# Side-chain swaps in a minibinder for saxitoxin and tetrodotoxin-binding protein 2

The target is saxitoxin and tetrodotoxin-binding protein 2.

Target sequence: MTDQYIFPQIFGKWIFIEGFSNHEMFNAVLRKTNSSWIEILPTSHTETVLLNQGNLIDGKCLDSSANMTFSKNILQISQNNMTATGHFLLSCPDCLVMDFNSTMDEVHIRSLYIFGKSRTLPEAELKQFQKQAECLQYPQPAQYSYDGVTGHYQP

Starting minibinder: EEEEEEERNSSAGAFFLVFFMSILLRLIRILMKRKKRLEEFESEEDAEEIVLNLFLEKFDAILDLAANSDDDDDFHFSESIISFLDDLEREYE

Computed backbone of the complex, before any changes:
Amino acid sequence: MTDQYIFPQIFGKWIFIEGFSNHEMFNAVLRKTNSSWIEILPTSHTETVLLNQGNLIDGKCLDSSANMTFSKNILQISQNNMTATGHFLLSCPDCLVMDFNSTMDEVHIRSLYIFGKSRTLPEAELKQFQKQAECLQYPQPAQYSYDGVTGHYQP
Amino acid sequence: EEEEEEERNSSAGAFFLVFFMSILLRLIRILMKRKKRLEEFESEEDAEEIVLNLFLEKFDAILDLAANSDDDDDFHFSESIISFLDDLEREYE
């Protein structure tokens, strides 16, 4: 019986497959992104996860690790004048969708991402994600689409 | 002690879900203020182009700061990135 959250199934490594954003400058960053992965791990605290990340952007590797507050499948951050929330949803057993909203003063960025357990997603799931982005009126086409081969090595 | 490390790591180690979003939002905010100043002298279209090119330049500088750290996997070196943004914001005040 599901408790309307996805904690056990969200754990592990996820590969960034496709992403949309409503902001042109952020879309410029998405266009420069070659590959990305996240790893979501439990901690000793029920409302905290360890988020590991690896990014290859414009040929440069950017890796990081941080503990994050994460409750009810919602990532929340508030720093000074910035607020952001990320809502995680398993759209299929190996498909993780994130609706990410952030605000700093008059700057508002909304993004929609899909991650997979593998370097590719089933075509039907990717098409459904793309339809979701169209219905949400994101600029088309997606400015990040993983090529399925470029990798950032993680030991 | 753990909360202190978590706050530093959150500020330093977040990815495009968190770290790049906070850094990018700040950079974008700085440059949108610059855009409004440019619109006093340029068309809106020209100001937009100028600011997009500035964004790409400053983002490349941020990537270089991250990539040129002497320590392996030292992306939490966000202190240098935050200092870069502090200096940029002060320059464009």
């Amino acid at each position: 019986m599901t408790d309307q959250y996805i904690f056990p199934q969200i754990f592990g490594k996820w590969i960034f497959i496709e992403g949309f954003s409503n902001h042109e400058m952020f879309n410029a960053v998405l266009r420069k992104t070659n590959s990305s992965w996240i790893e979501i791990l439990p901690t000793s605290h029920t409302e905290t996860v360890l988020l590991n990340q690896g990014n290859l952007i414009d040929g440069k590797c950017l890796d990081s690790s941080a503990n994050m507050t994460f409750s009810k499948n919602i990532l929340q951050i508030s720093q000074n004048n910035m607020t952001a929330t990320g809502h995680f949803l398993l759209s299929c057993p190996d498909c993780l969708v994130m609706d990410f909203n952030s605000t700093m003063d008059e700057v508002h960025i909304r993004s929609l991402y899909i991650f997979g357990k593998s370097r590719t997603l089933p075509e039907a799931e990717l098409k459904q994600f793309q339809k979701q982005a169209e219905c949400l009126q994101y600029p088309q086409p997606a400015q990040y689409s993983y090529d399925g081969v470029t990798g950032h090595y993680q030991p | 002690e753990e909360e202190e490390e978590e706050e530093r790591n959150s500020s330093a180690g977040a990815f495009f879900l968190v770290f790049f979003m906070s850094i990018l939002l700040r950079l974008i905010r700085i440059l949108m203020k610059r855009k409004k100043r440019l619109e006093e002298f340029e068309s809106e279209e020209d100001a937009e182009e100028i600011v997009l090119n500035l964004f790409l330049e400053k983002f490349d500088a941020i990537l270089d700061l991250a990539a040129n750290s002497d320590d392996d996997d030292d992306f939490h070196f966000s202190e240098s990135i935050i200092s870069f943004l502090d200096d940029l914001e002060r320059e464009y005040e």

All structures and outcomes described here come from computational predictions, not measurements.

## The helical face and its margins

S10N+I28E+K33I+F59H: predicted binding deteriorates sharply versus the starting design, our first template. Originally, binder I28 rests against target H23, M25 and V107, and binder F59 against target V29, K32 and I57, while S10 and K33 contribute little contact. The variant cannot be placed reliably. Putting polar groups on largely greasy patches is a plausible cause, though no single swap can be blamed.

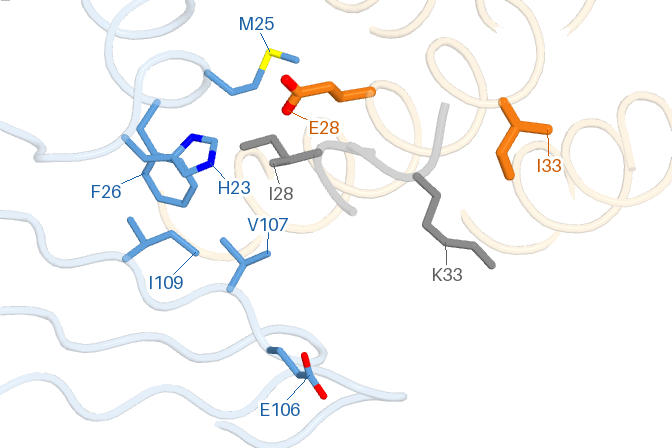
I28E and K33I, with old side chains in gray, new ones in orange, and target residues including H23, M25 and V107 in blue. Dashes in these pictures mark polar contacts in a single prediction; a bond that most other predictions lack is treated as absent in the text.

Predicted affinity for the F15L variant stays about the same. Binder F15 only grazes target Q53 and S64, and leucine makes no lasting contact, so there seems little to lose. The template keeps F15.

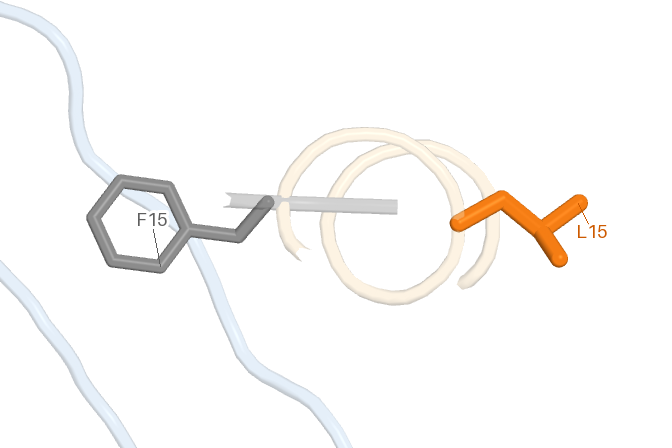
F15L, with the old binder laid onto the new pose and no target residue near enough to draw.

After E2M+L17F+L63K+A67G, the binder is expected to show a large loss in affinity. In the template, E2 has no stable contact, L17 brushes the target, and A67 leans on target K60. Binder L63 sits against target I57, K60 and L62, so lysine there could both weaken hydrophobic packing and repel K60. With no dependable pose, that remains a guess, and the swaps are dropped.

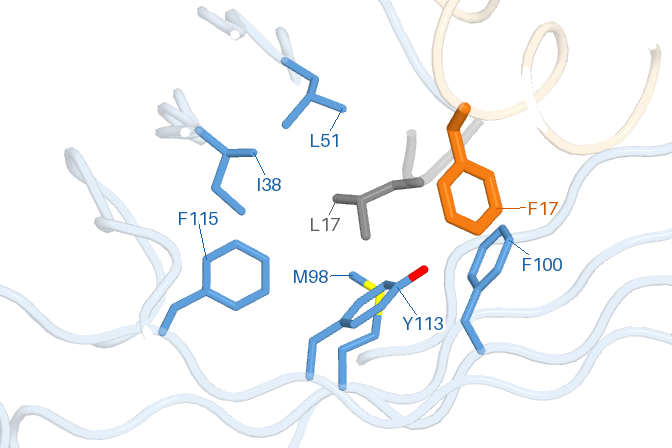
L17F overlaid on the earlier pose, near target L51, M98, F100 and Y113.

When F15Y is modeled, the stability of the complex is essentially unaffected. Like leucine, tyrosine finds no steady partner, again suggesting that this side chain matters little to the interface. The template is unchanged.

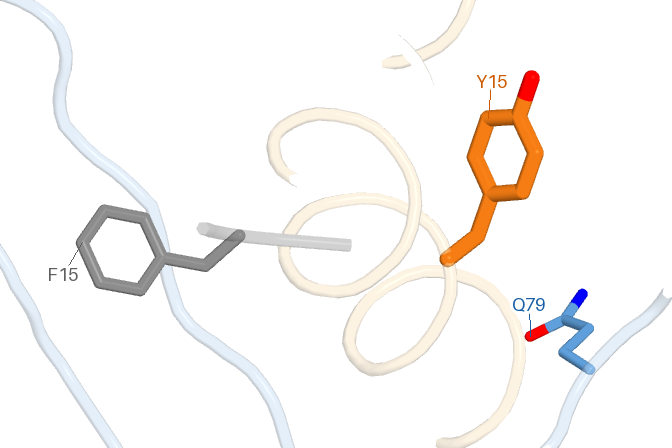
F15Y near target Q79, with the old binder laid onto the new pose.

## The loop and its flanking helices

V18F: predicted binding improves over the template. In the loop between the binder's first two helices, valine touches target M68 and I77. Phenylalanine keeps both and also reaches target L75, A84 and F100. The larger ring may fill this hydrophobic patch better, although contacts alone cannot establish the cause. V18F joins the template.

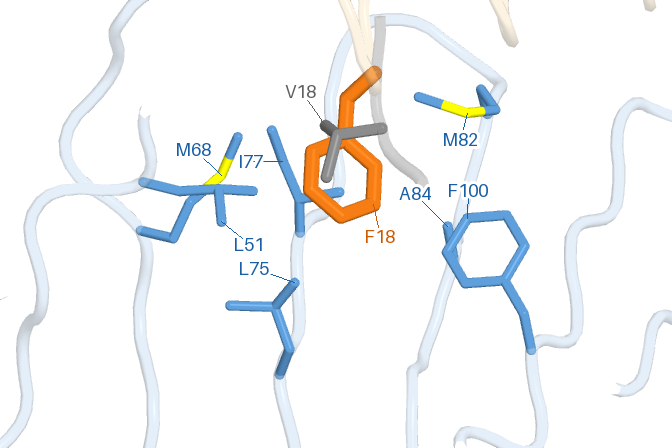
V18F among target M68, L75, I77, A84 and F100.

Predicted affinity for the F18Y+R26K+F59Y+L63Q variant goes down steeply. Each swap alters a packing residue: binder F18 in its new patch, R26 on target M104, and binder F59 and L63 around target I57. No trustworthy pose emerges. Hydroxyls and amides are costly to bury without hydrogen-bond partners, which may be the trouble. None of these swaps is kept.

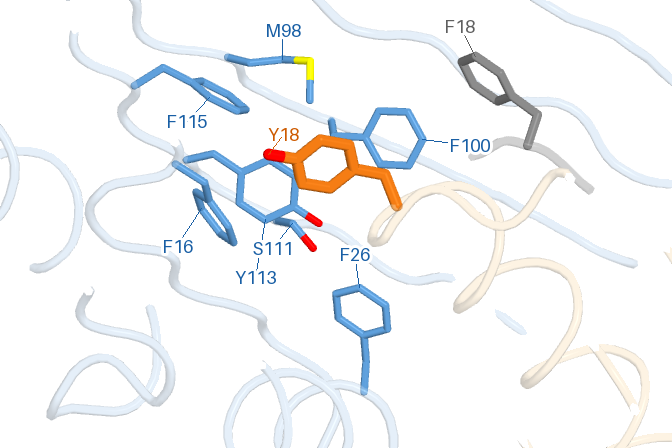
F18Y overlaid on the earlier pose, near target F26, M98, F100 and Y113.

After F16L+F20E+M21R+D64P, the binder is predicted to lose much of its affinity. Binder M21 had nestled among target F26, M82, F100 and S102, whereas arginine merely skims target S64. Binder position 20 leaves target I57 for F26 and Y113, and proline forfeits the salt bridge to target K60 while possibly straining the third helix. The shifted pose brings new hydrogen bonds, including one from the backbone of binder L16 to target Q53, but they apparently cannot compensate. The template stands.

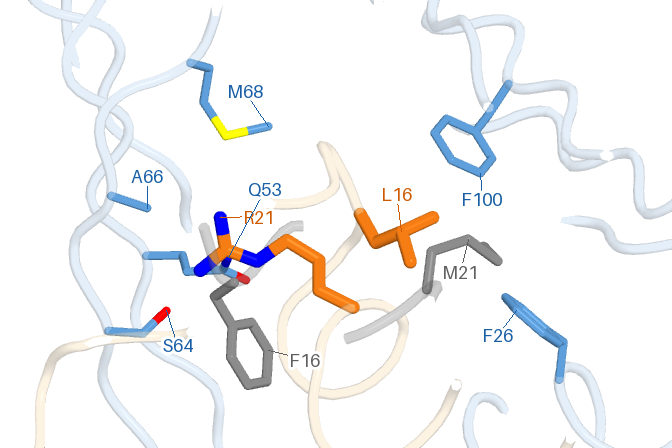
F16L and M21R near target F26, Q53, S64 and F100, with the old binder laid onto the new pose.

When G13L+M21S+K33R+D72L is modeled, the complex is destabilized. The small, polar serine holds none of binder M21's contacts, and F18 leaves target M68, L75 and I77 as the binder moves. Binder R33 gains a salt bridge to target D105, while positions 13 and 72 remain peripheral. Lost methionine packing is a likely contributor, though it is not isolated here. The set is discarded.

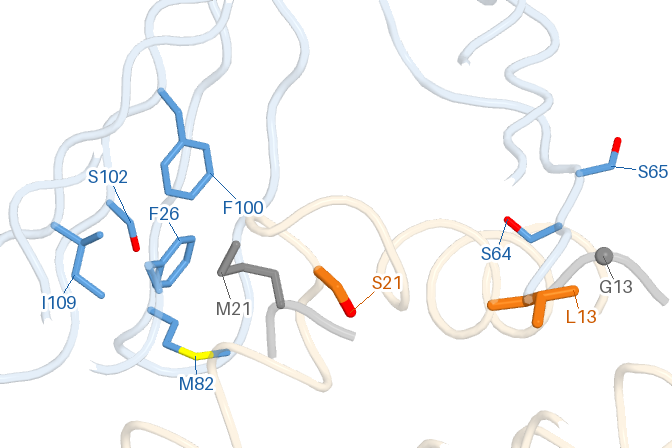
M21S and G13L with target F26, S64, S65, M82 and F100.

E7W: computed binding deteriorates greatly versus the template. Neither glutamate nor tryptophan at this first-helix position holds a contact with the target, so local contacts do not explain the result. The pose does shift, separating binder S22, L25 and R26 from target M82, I109 and M104, respectively. E7 stays.

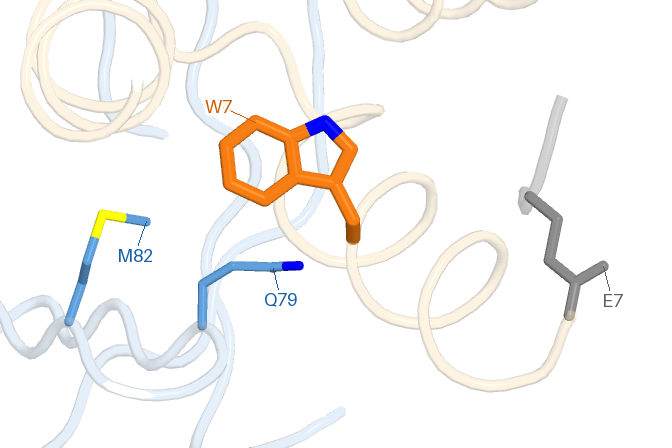
E7W with target Q79 and M82, the old binder laid onto the new pose.

## Along the third helix

Predicted affinity for the L24K+L52E+L63E+D64R variant falls far below the template's. The binder's leucines had covered target F26 and V29 (from position 24), E24 and M25 (from 52), and I57 and K60 (from 63). All become charged, and D64R reverses the charge that paired with target K60. The variant has no reliable pose, but lost hydrophobic packing and charge repulsion could both contribute. Nothing carries forward.

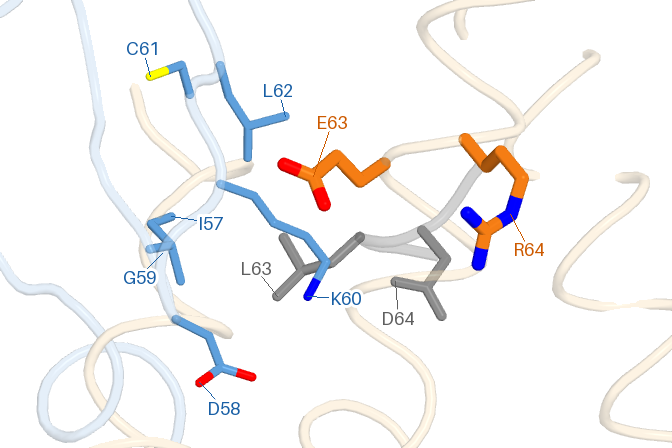
L63E and D64R overlaid on the earlier pose, beside target I57, D58, K60 and L62.

After A14G+E48L+D64S+A67V, the binder shows a large loss in modeled affinity. Some changes look harmless: binder L48 packs against target E24, removing a like-charge pairing, and binder V67 still meets target K60. However, serine gives up the salt bridge to K60, and the pose shifts, with binder G14 making a backbone hydrogen bond to target Q53. The missing salt bridge or a helix loosened by glycine might be responsible. The template is retained.

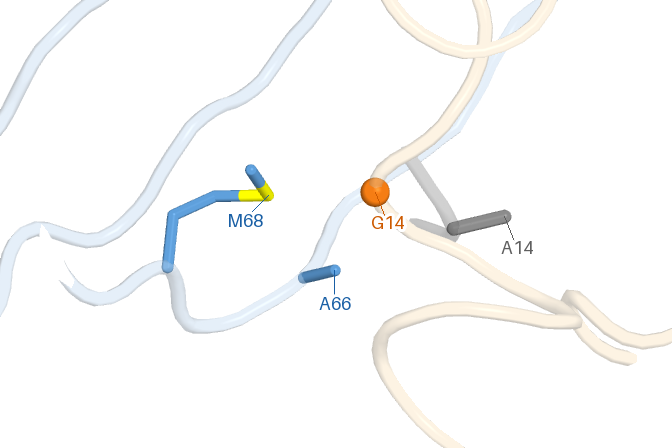
A14G near target A66 and M68, with the old binder laid onto the new pose.

## The hydrophobic patch around target F100

When F18D is modeled, the complex is about as stable as before. Aspartate retains only target I77 from the ring's broad set of partners. The contacts do not explain this tolerance, and it cautions against crediting the V18F gain simply to hydrophobic filling. The template keeps F18.

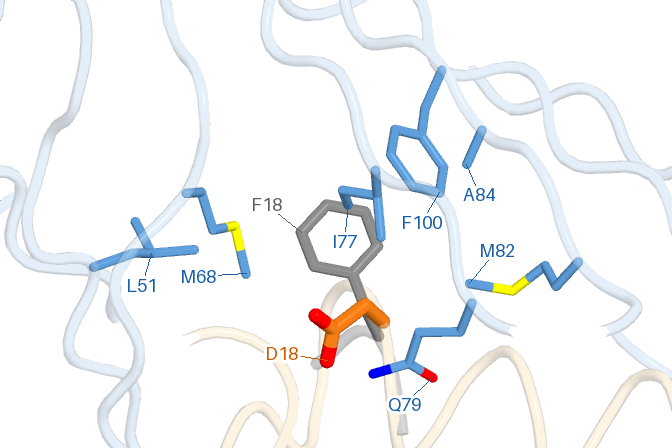
F18D among target M68, I77, A84 and F100.

M21F: predicted binding deteriorates versus the template. The ring still meets target F26 and F100 and adds Y113, but loses M82 and S102. Elsewhere, binder L52 parts from target M25. Being hydrophobic seems insufficient here, and flexible methionine may fit where a rigid ring cannot. M21 stays.

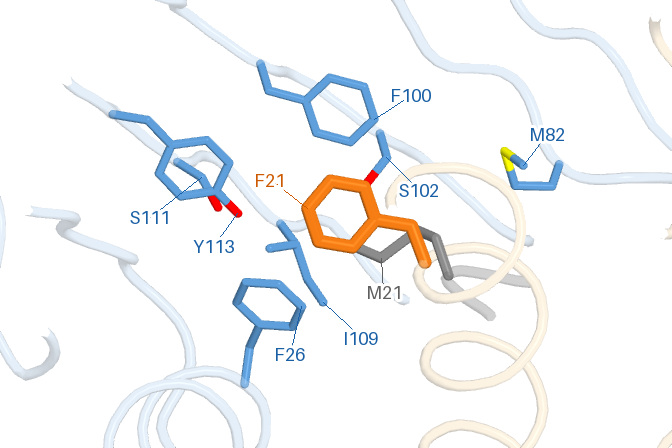
M21F surrounded by target F26, M82, F100, S102 and Y113.

## The second helix and the rim

Predicted affinity for the L17T+F19G+I28T+R29N variant goes up. Binder N29 preserves arginine's packing against target M104, D105 and V107, trading the D105 salt bridge for a hydrogen bond. The smaller T28 keeps target M25 but releases H23 and V107. Binder T17 leaves target L51, and both it and G19 make only glancing contact.

The binder also resettles. Its F18 leaves target M68, L75 and I77, its F20 gains target N55 and a backbone hydrogen bond to S64, and its L25 reaches target T103. Smaller side chains and a more flexible loop may permit this fit, but the credit belongs to the group. All four swaps enter the template.

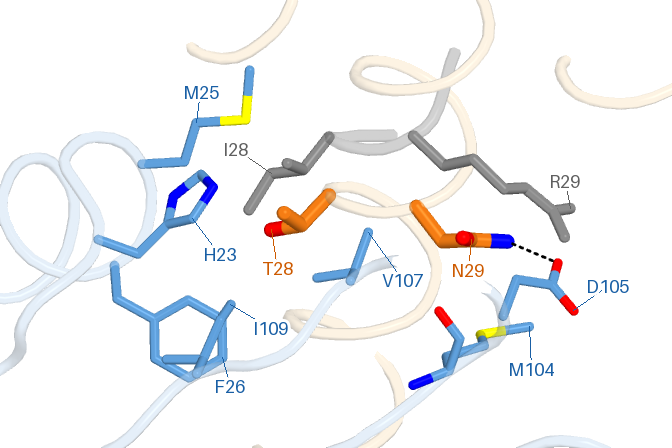
R29N and I28T with target H23, M25, M104, D105 and V107.

After K36R, the binder is expected to roughly match the template in affinity. Lysine and arginine both form a salt bridge with target E106, so either positive side chain appears to serve. K36 remains.

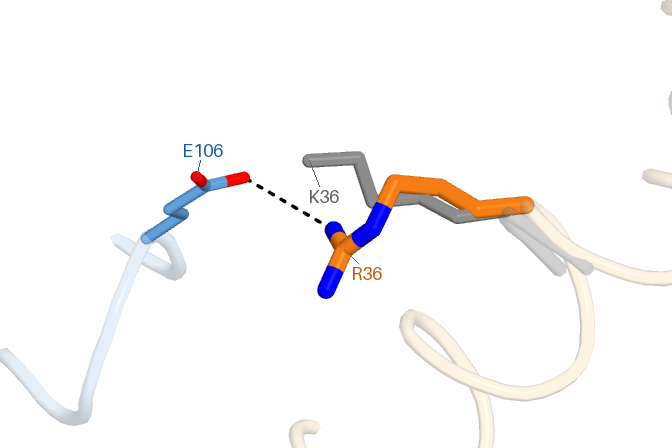
K36R beside target E106.

When A14Q is modeled, the stability of the complex hardly changes. Alanine has no steady contact, and glutamine just reaches target N67, consistent with a tolerant rim position. Binder L56 picks up target A28 without evident benefit, and the swap is not kept.

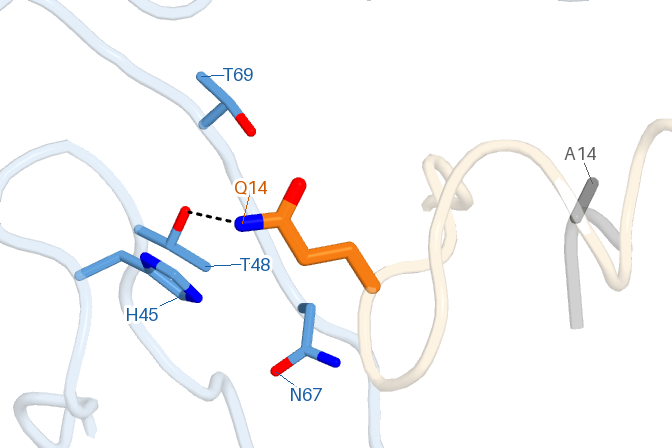
A14Q near target H45, T48, N67 and T69, with the old binder laid onto the new pose.

## The interface as a whole

The best design carries L17T+V18F+F19G+I28T+R29N. Its interface is modeled with confidence, and it is predicted to bind far better than the starting design.

Final sequence: EEEEEEERNSSAGAFFTFGFMSILLRLTNILMKRKKRLEEFESEEDAEEIVLNLFLEKFDAILDLAANSDDDDDFHFSESIISFLDDLEREYE

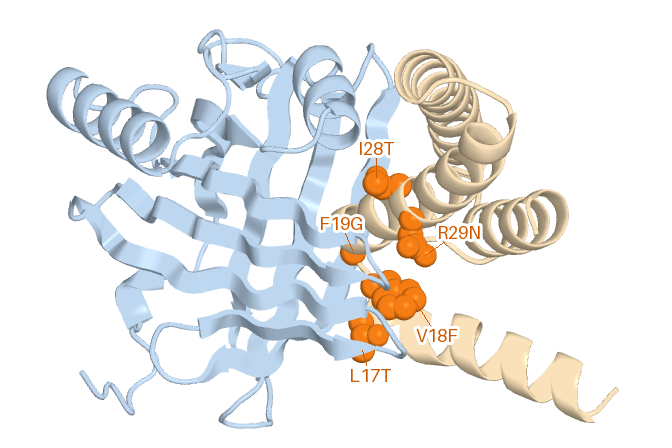
The final complex, with the target in pale blue, the binder in pale orange and side chains that differ from the start as orange spheres.

The predictions favor a hydrophobic face built from the binder's second and third helices. Binder F20, F59 and L63 cover the region around target I57; binder M21 and L24 meet target F26; binder L25 lies on target M82 and M104; and binder V51, L52 and F55 gather around target M25. At position 21, methionine is favored over phenylalanine in a direct comparison.

Around this face, the favored design places complementary polar groups: binder N29 and K33 at target D105, a positive residue at position 36 for target E106, and acidic D60 and D64 for target K32 and K60. Binder positions 14 and 15 tolerate the single swaps tried, and position 18 does about as well with aspartate as with phenylalanine in the earlier pose.

The predictions disfavor charging the hydrophobic face or giving up D64, although that evidence comes from combined swaps. They also disfavor tryptophan at position 7, even though it makes no steady contact with the target.